The target is an SRPBCC family protein from a Planctomycetaceae bacterium.

Target sequence: MPSHTVEAVAQISNPPEDVIAYVANAQNRTLYLAPLTSISNVQGESTEVGSSWSWCWSMLGIDFEGVGTCTQYEAGKCYAFKTEGGIESTFTYRVEADGNGSTLTITVDFETPAAVLALPGGEGLLEKLEQSEAETTVQNLKSILDQ

Starting minibinder sequence: SVRERVVEGFGELADAVEAGELEKITDEALDAFQELLDEFYEELGKSEGNFYKQALLLFRFMKREVEEDQRQ

Backbone model:
Amino acid sequence: MPSHTVEAVAQISNPPEDVIAYVANAQNRTLYLAPLTSISNVQGESTEVGSSWSWCWSMLGIDFEGVGTCTQYEAGKCYAFKTEGGIESTFTYRVEADGNGSTLTITVDFETPAAVLALPGGEGLLEKLEQSEAETTVQNLKSILDQ
Amino acid sequence: SVRERVVEGFGELADAVEAGELEKITDEALDAFQELLDEFYEELGKSEGNFYKQALLLFRFMKREVEEDQRQ
């Protein structure tokens, strides 16, 4: 399966540890991932690699559901998780100190589904959609965490 | 069959995209395909059902992008 990566970046006026702690807390996830409608069936601490949860995702009137699994956690540096059940993806949130705040980078690595490969121009369209969602997410986090 | 109706609905939309006939990708056409898919999703099974959900997502996103370009 072909793989693609998109990236979005924002400056956040909060320290790296606070940014990562906010992102890693599963109770916050529906607040910054706009299409994410629910989290349930949480297994383990959200910062524990291998911890998992069930998710429901709604986009453009279409509902998906699946499982998320934490793949990486480093306090004040990184939080990552993979998703299964929709478009197979890994979401990585990285922060670097930037003055008194942070530079947050969101990276989304995703596998191109067969349905996308079946459509002319589908890969480019999916990449545009994923880029738009990553940009929305980083701006949501900026809005929430500035101050 | 139920599957044949879903396959035909997908094919009509995909053919329109391939031909560059994006004016045929209307809200009505997409809603009709979504109703078919929603009705028969359980019968199709998760793997095949998700295939069509992903395709529908891209059709709707493409339509929204076209409409936003026209508004600008």
């Amino acid at each position: 399966m072909p793989s693609h990566t998109v990236e979005a970046v924002a400056q956040i006026s909060n320290p790296p540890e606070d940014v990562i702690a906010y992102v890693a807390n599963a109770q916050n996830r529906t607040l910054y991932l706009a299409p994410l409608t629910s989290i349930s069936n949480v297994q383990g601490e959200s910062t524990e690699v291998g911890s998992s949860w069930s998710w429901c995702w709604s986009m453009l009137g279409i509902d998906f559901e699946g499982v998320g699994t934490c793949t990486q956690y480093e306090a004040g540096k990184c939080y990552a998780f993979k998703t299964e059940g929709g478009i197979e993806s890994t979401f990585t949130y990285r922060v670097e100190a930037d003055g008194n705040g942070s530079t947050l980078t969101i990276t989304v690595d995703f596998e191109t589904p067969a349905a996308v490969l079946a459509l002319p121009g589908g890969e480019g369209l999916l990449e545009k959609l994923e880029q738009s969602e990553a940009e929305t997410t980083v701006q949501n986090l900026k809005s929430i965490l500035d101050q | 069959s139920v599957r044949e109706r879903v396959v035909e609905g997908f094919g009509e939309l995909a053919d329109a995209v391939e031909a560059g006939e994006l004016e045929k990708i209307t809200d009505e056409a997409l809603d009709a395909f979504q109703e078919l898919l929603d009705e028969f999703y359980e019968e199709l099974g998760k793997s095949e059902g998700n295939f069509y959900k992903q395709a529908l997502l891209l059709f709707r996103f493409m339509k929204r992008e076209v409409e936003e370009d026209q508004r600008q």

Every structure and binding effect described here is a computed prediction, however plausible, and none has been measured.

The first variant makes two replacements in the binder's third helix, F51L and A55I, and is predicted to bind worse than the starting design. The binder's F51 lies against the target's A114 and A115, whereas leucine reaches only A115. I55 presses on A115 more firmly than the small alanine did, but the binder's Q54 trades target P113 for I87. The lost aromatic surface or the added bulk could be responsible. The starting design remains the parent sequence, on which further variants are built until one improves on it.

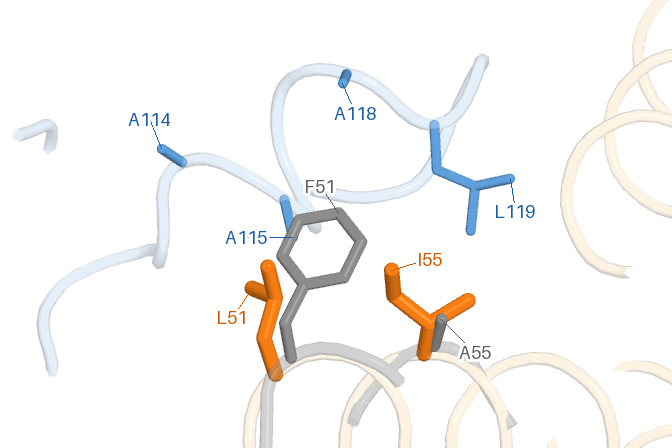
F51L and A55I beside target A114, A115, A118 and L119, with old side chains in gray, new ones in orange and target residues in blue. Each close-up shows one of several predicted models, with close polar atoms joined by dashes; the text follows the consensus of the predictions, so the two can differ.

With E18F, A55G and M62F, predicted affinity is much lower. In the first helix, the binder's E18 rests against target P120, a contact that phenylalanine fails to keep. In the third, F62 meets target L125 just as methionine did, and G55 only grazes L119. The binder's L58 and F59 both lose L119, and its Q34 loses a hydrogen bond to the backbone of target G61. Glycine tends to destabilize helices, which may contribute to this general loosening.

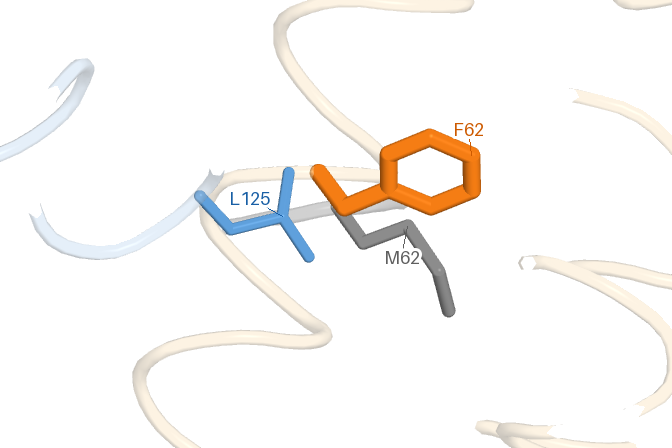
M62F next to target L125.

K46R together with L58I comes out ahead in the prediction. At the binder's position 46, in the second helix, lysine hardly reaches the target's E65, while arginine donates a hydrogen bond to its backbone. At position 58, isoleucine keeps leucine's contacts with target V116, L119 and L126 and adds L125, suggesting that its shape suits this hydrophobic patch. The binder's Q54 gives up target F64. Either replacement could account for the gain, and both enter the parent sequence.

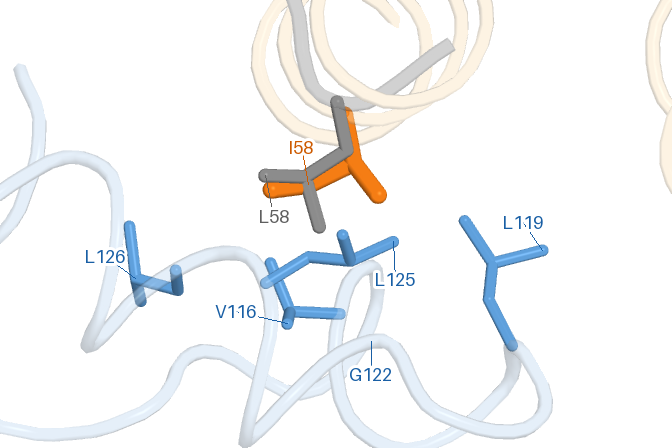
L58I among target V116, L119, G122, L125 and L126.

The pair K53F and Q54Y is expected to hurt considerably. The binder's K53 lays its aliphatic stem along target I62 and F64 and hydrogen-bonds to the backbone of D63. Phenylalanine keeps the nonpolar contacts but has no donor for that bond. Y54 actually touches more of the target than glutamine did, adding F64 and a hydrogen bond to the backbone of I87. Those gains may not repay the lost bond, or two neighboring rings may be awkward to accommodate.

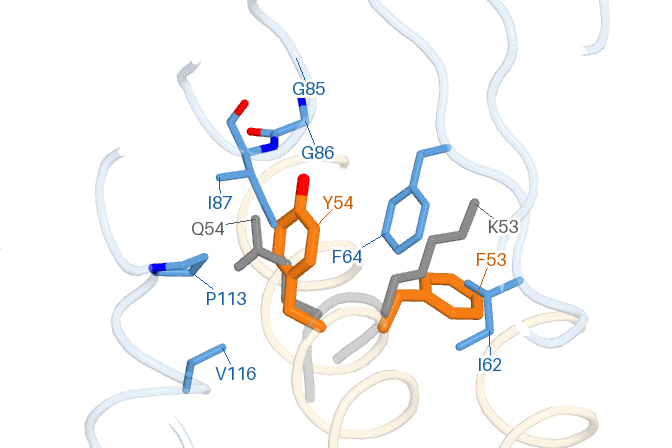
Q54Y and K53F with target I62, F64, G85, G86, I87, P113 and V116.

A variant carrying F10V, I58M and F59L falls behind the parent sequence in the prediction. All three binder positions meet target L119. Valine at position 10 no longer reaches it, although leucine at 59 does. M58 retains V116, L119 and L126 but drops L125, the contact that isoleucine had added. Thinner coverage of the target's exposed leucines is a likely explanation.

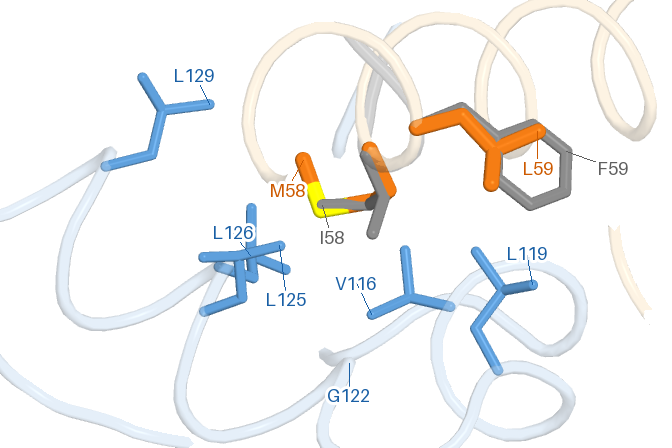
I58M and F59L facing target V116, L119, G122, L125, L126 and L129.

Combining E4D, R46K and I58L lowers predicted affinity. The binder's position 4 makes no lasting contact with either side chain, and the other two replacements restore the starting residues. K46 loses the hydrogen bond to the target's E65, and L58 exchanges target L125 for G122. This supports the earlier gain from R46 and I58, though it still does not separate them.

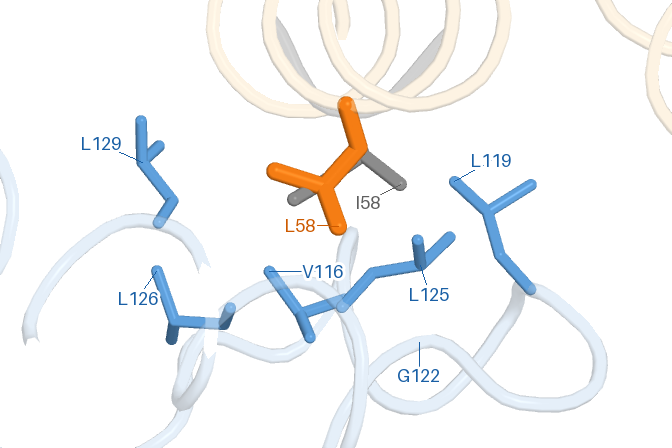
I58L with target V116, L119, G122, L125, L126 and L129.

R46H with K53R is also predicted to bind worse. The binder's H46 only brushes the target's E65, presumably because histidine is too short to make arginine's hydrogen bond. R53 is a conservative change that preserves the contacts with target I62 and F64 and the bond to the D63 backbone. The clearest loss is therefore at position 46, although the larger head group at 53 could carry a cost too.

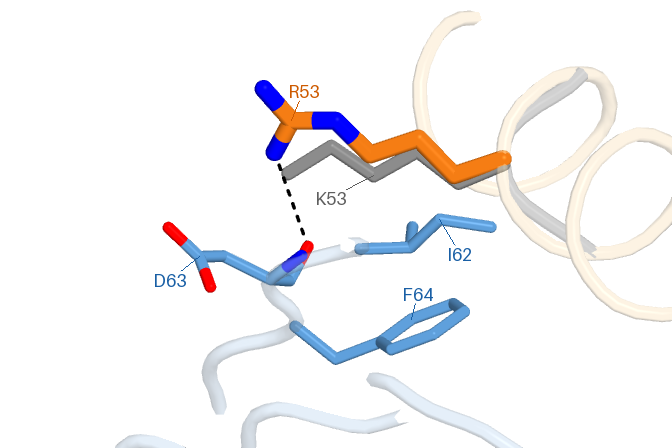
K53R alongside target I62, D63 and F64.

Introducing L57A, R60K and E65R puts the design far behind in the prediction. The binder's L57 sits amid target M59, L60, I62, F64 and L129, and alanine leaves most of that space unfilled. The binder's E65 forms a salt bridge with target K128, so arginine there puts two positive charges close together. K60 keeps arginine's hydrogen bond to the backbone of target L60, but the binder's R46 loses its own bond. The hydrophobic gap and the charge repulsion are both plausible causes.

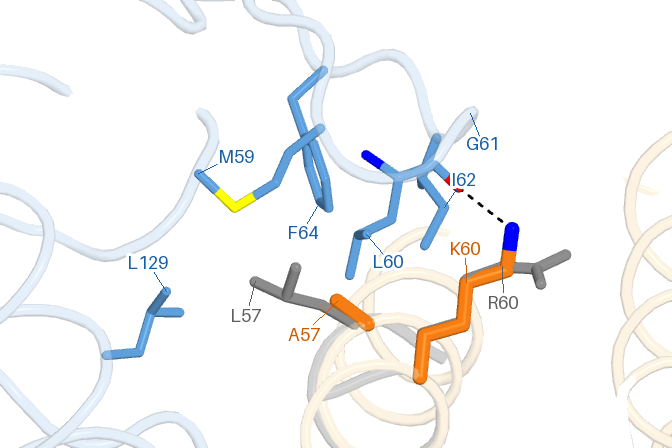
L57A and R60K near target M59, L60, G61, I62, F64 and L129.

Predicted affinity drops with E42R and Q54F. The binder's position 42 stays clear of the target before and after. F54 spreads over target F64, G86, I87 and P113, but cannot make glutamine's hydrogen bond to the G86 backbone. Elsewhere, the binder's R46 loses its bond and F59 loses target L119. Tyrosine at 54 kept the G86 bond and was also part of a weaker prediction, so ring bulk may be the shared problem.

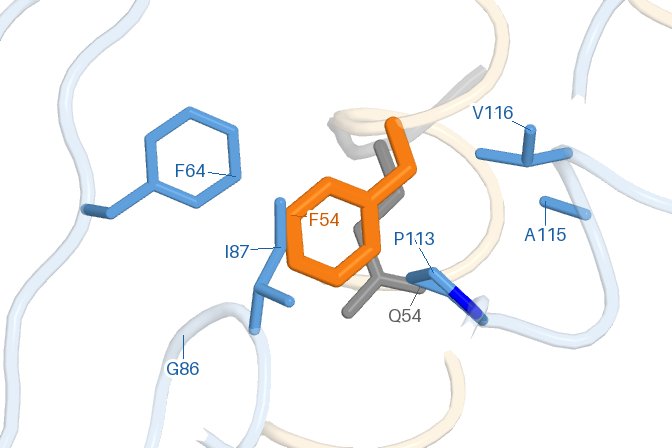
Q54F with target F64, G86, I87, P113, A115 and V116.

The replacements F51M and E65D are expected to hurt. Like leucine before it, the binder's M51 touches target A115 but not A114, suggesting that a broad ring covers these small residues better. The binder's D65 still lies against target K128 and keeps the salt bridge. That leaves position 51 with the visible loss, though the shorter acid may play a part.

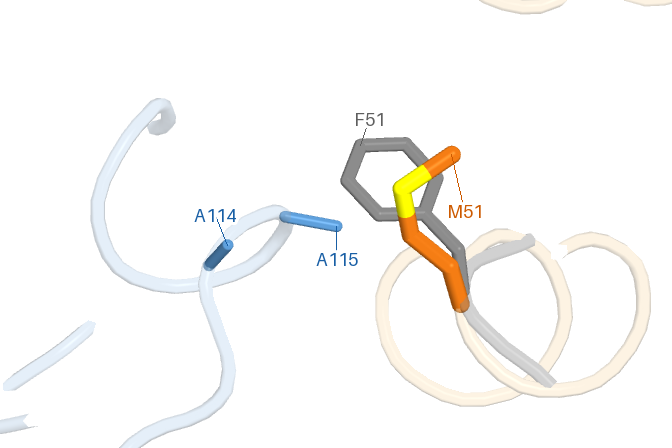
F51M beside target A114 and A115.

Pairing F59Y with E65D gives a design predicted to bind much worse. The binder's Y59 loses phenylalanine's contact with target L119, perhaps because its hydroxyl is unwelcome in nonpolar surroundings. D65 keeps the salt bridge to target K128 but no longer nestles against it. The effects spread, with the binder's V17 and E18 leaving target P120 as F10 takes it up, and Q34 losing its hydrogen bond to target G61.

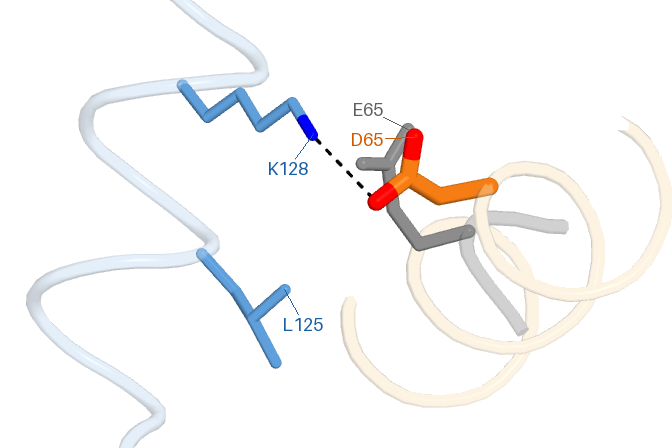
E65D with target L125 and K128.

A variant with L57F, R60Q and F61Q comes out far behind in the prediction. The binder's F57 touches the same target residues as leucine, so its contacts reveal no fault. Q60 loses the hydrogen bond to the backbone of target L60. Q61 keeps L125 and L129 but gives up L60 and K128, and puts a polar amide where a ring had covered leucines, which is probably costly. The binder's V17, E18 and Q34 again lose their target contacts.

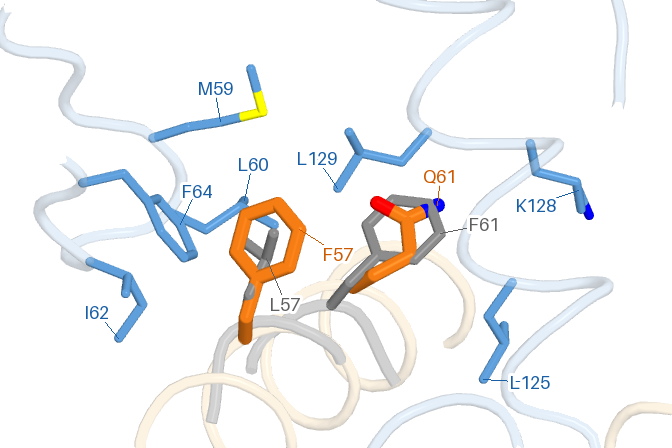
L57F and F61Q among target M59, L60, I62, F64, L125, K128 and L129.

For R46K, R60K and E65L, predicted affinity is lower than for the parent sequence. Each removes a polar interaction. The binder's K46 misses the backbone of the target's E65, K60 this time makes no hydrogen bond to target L60, and L65 cannot form a salt bridge with K128. The binder's V7 picks up target P120 and F10 picks up L125, but V17, E18 and Q34 lose their contacts, and the exchange apparently does not pay.

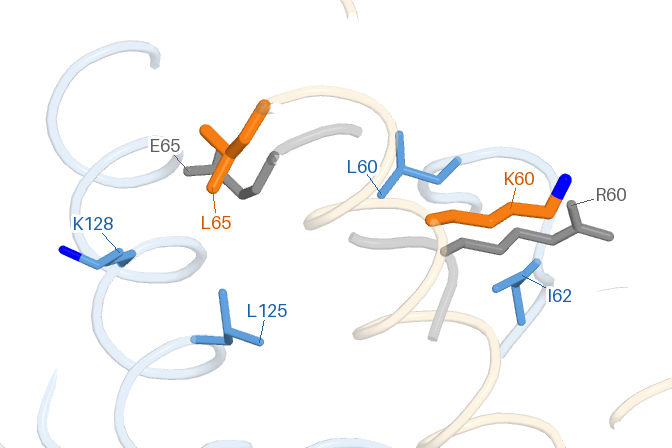
R60K and E65L with target L60, I62, L125 and K128.

The combination of E18L, G49P and N50E is expected to help greatly. The binder settles into a different position on the target. Where its E18 touched only target P120, L18 lies against G121, G124, L125 and K128. The binder's V7 gains P120, and F10 gains P120 and G122. Glycines leave the target's surface open here, which plausibly lets nonpolar side chains from the first helix come close.

The binder's P49 makes no lasting target contact, but proline may steady the start of the third helix. E50 gives up asparagine's hydrogen bond to the backbone of target G85 and only skims A115. The bonds from the binder's Q34 and R46 go too, so the new fit seems to outweigh several lost hydrogen bonds. No single replacement can take the credit, and all three join the parent sequence.

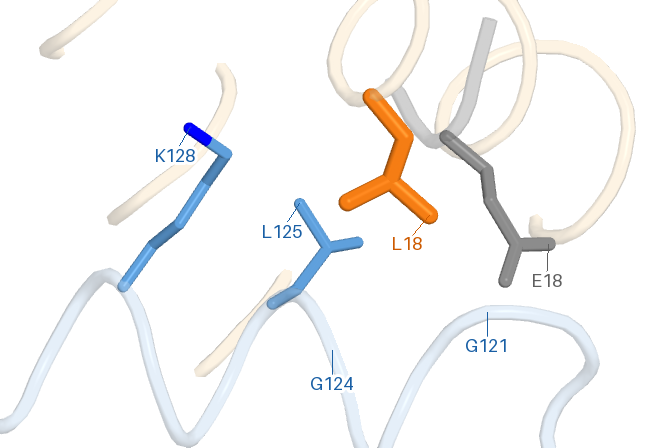
E18L with target G121, G124, L125 and K128, the old binder overlaid on the new pose.

Adding R3Y, E42R and Q70R leaves predicted affinity essentially unchanged. The binder's position 3 only grazes target A118, whether it holds arginine or tyrosine, and positions 42 and 70 stay off the target. These sites seem too peripheral to matter much, and the parent sequence is kept.

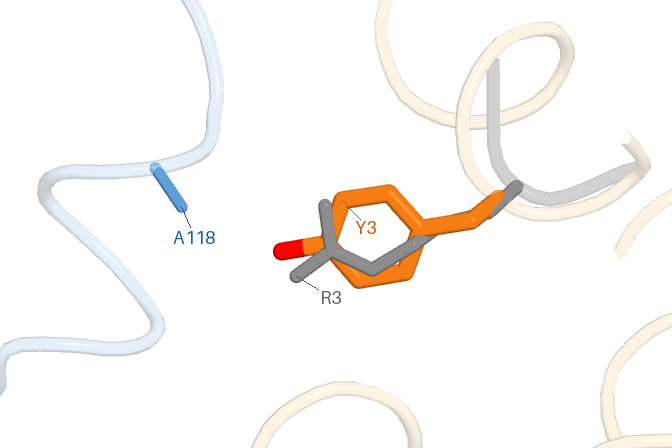
R3Y near target A118.

With F10L and A14G, the design is predicted to bind much worse. The binder's F10 now spans target L119, P120, G122 and L125, while leucine reaches only A118 and L119. A14 fits against target G121, a contact that glycine loses. The binder moves again, with V7 leaving P120 and L18 leaving G124 and L125. A few gains along the third helix do not compensate, suggesting that the first helix's close fit depends on one or both of the replaced residues.

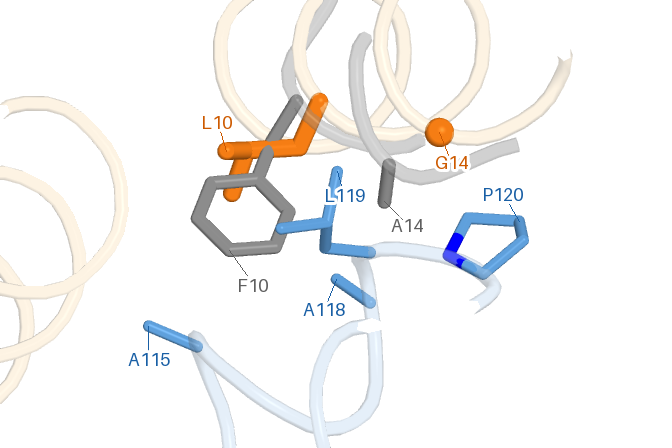
F10L and A14G with target A115, A118, L119 and P120, the old binder overlaid on the new pose.

The best design overall carries E18L, K46R, G49P, N50E and L58I. It comes out far ahead of the starting design in the prediction, and its interface is modelled with confidence.

Final sequence: SVRERVVEGFGELADAVLAGELEKITDEALDAFQELLDEFYEELGRSEPEFYKQALLIFRFMKREVEEDQRQ

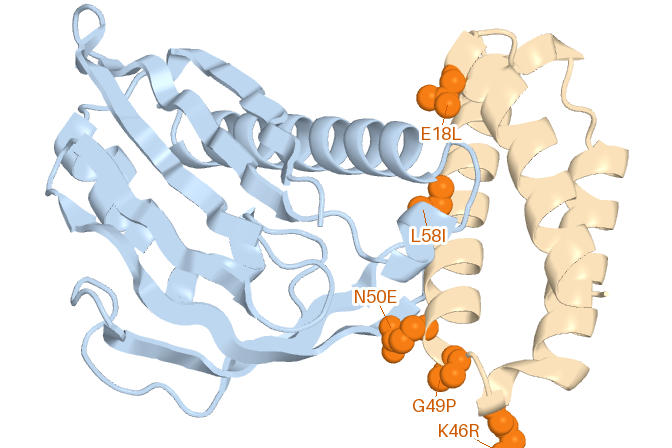
The whole final complex, with the target in pale blue, the binder in pale orange and side chains that differ from the start as orange spheres.

The predictions favor a binder that covers this target's hydrophobic surface with two helices. On the binder's first helix, that means V7, an aromatic F10, a small A14 and nonpolar V17 and L18, fitted along the target's stretch from L119 to K128. On the third, it means L57 against target M59, L60, I62 and L129, I58 against V116 and L125, and F61 against K128 and L129. The binder's F51, A55, L56 and M62 fill out that surface.

At the edge, the predictions favor long basic side chains at binder positions 53 and 60, which lie along target I62 and hydrogen-bond to the backbone at D63 and L60. The bond from the binder's R46 and the salt bridge from its E65 accompanied better predictions in the earlier pose, but neither is among the final design's main contacts.

Because the replacements came in groups, the cautions are inferences. The predictions argue against shrinking the binder's F10 or L57, putting glycine at 14 or 55, placing rings at 53 or 54, adding polarity at 59 or 61, and setting a positive charge opposite the target's K128.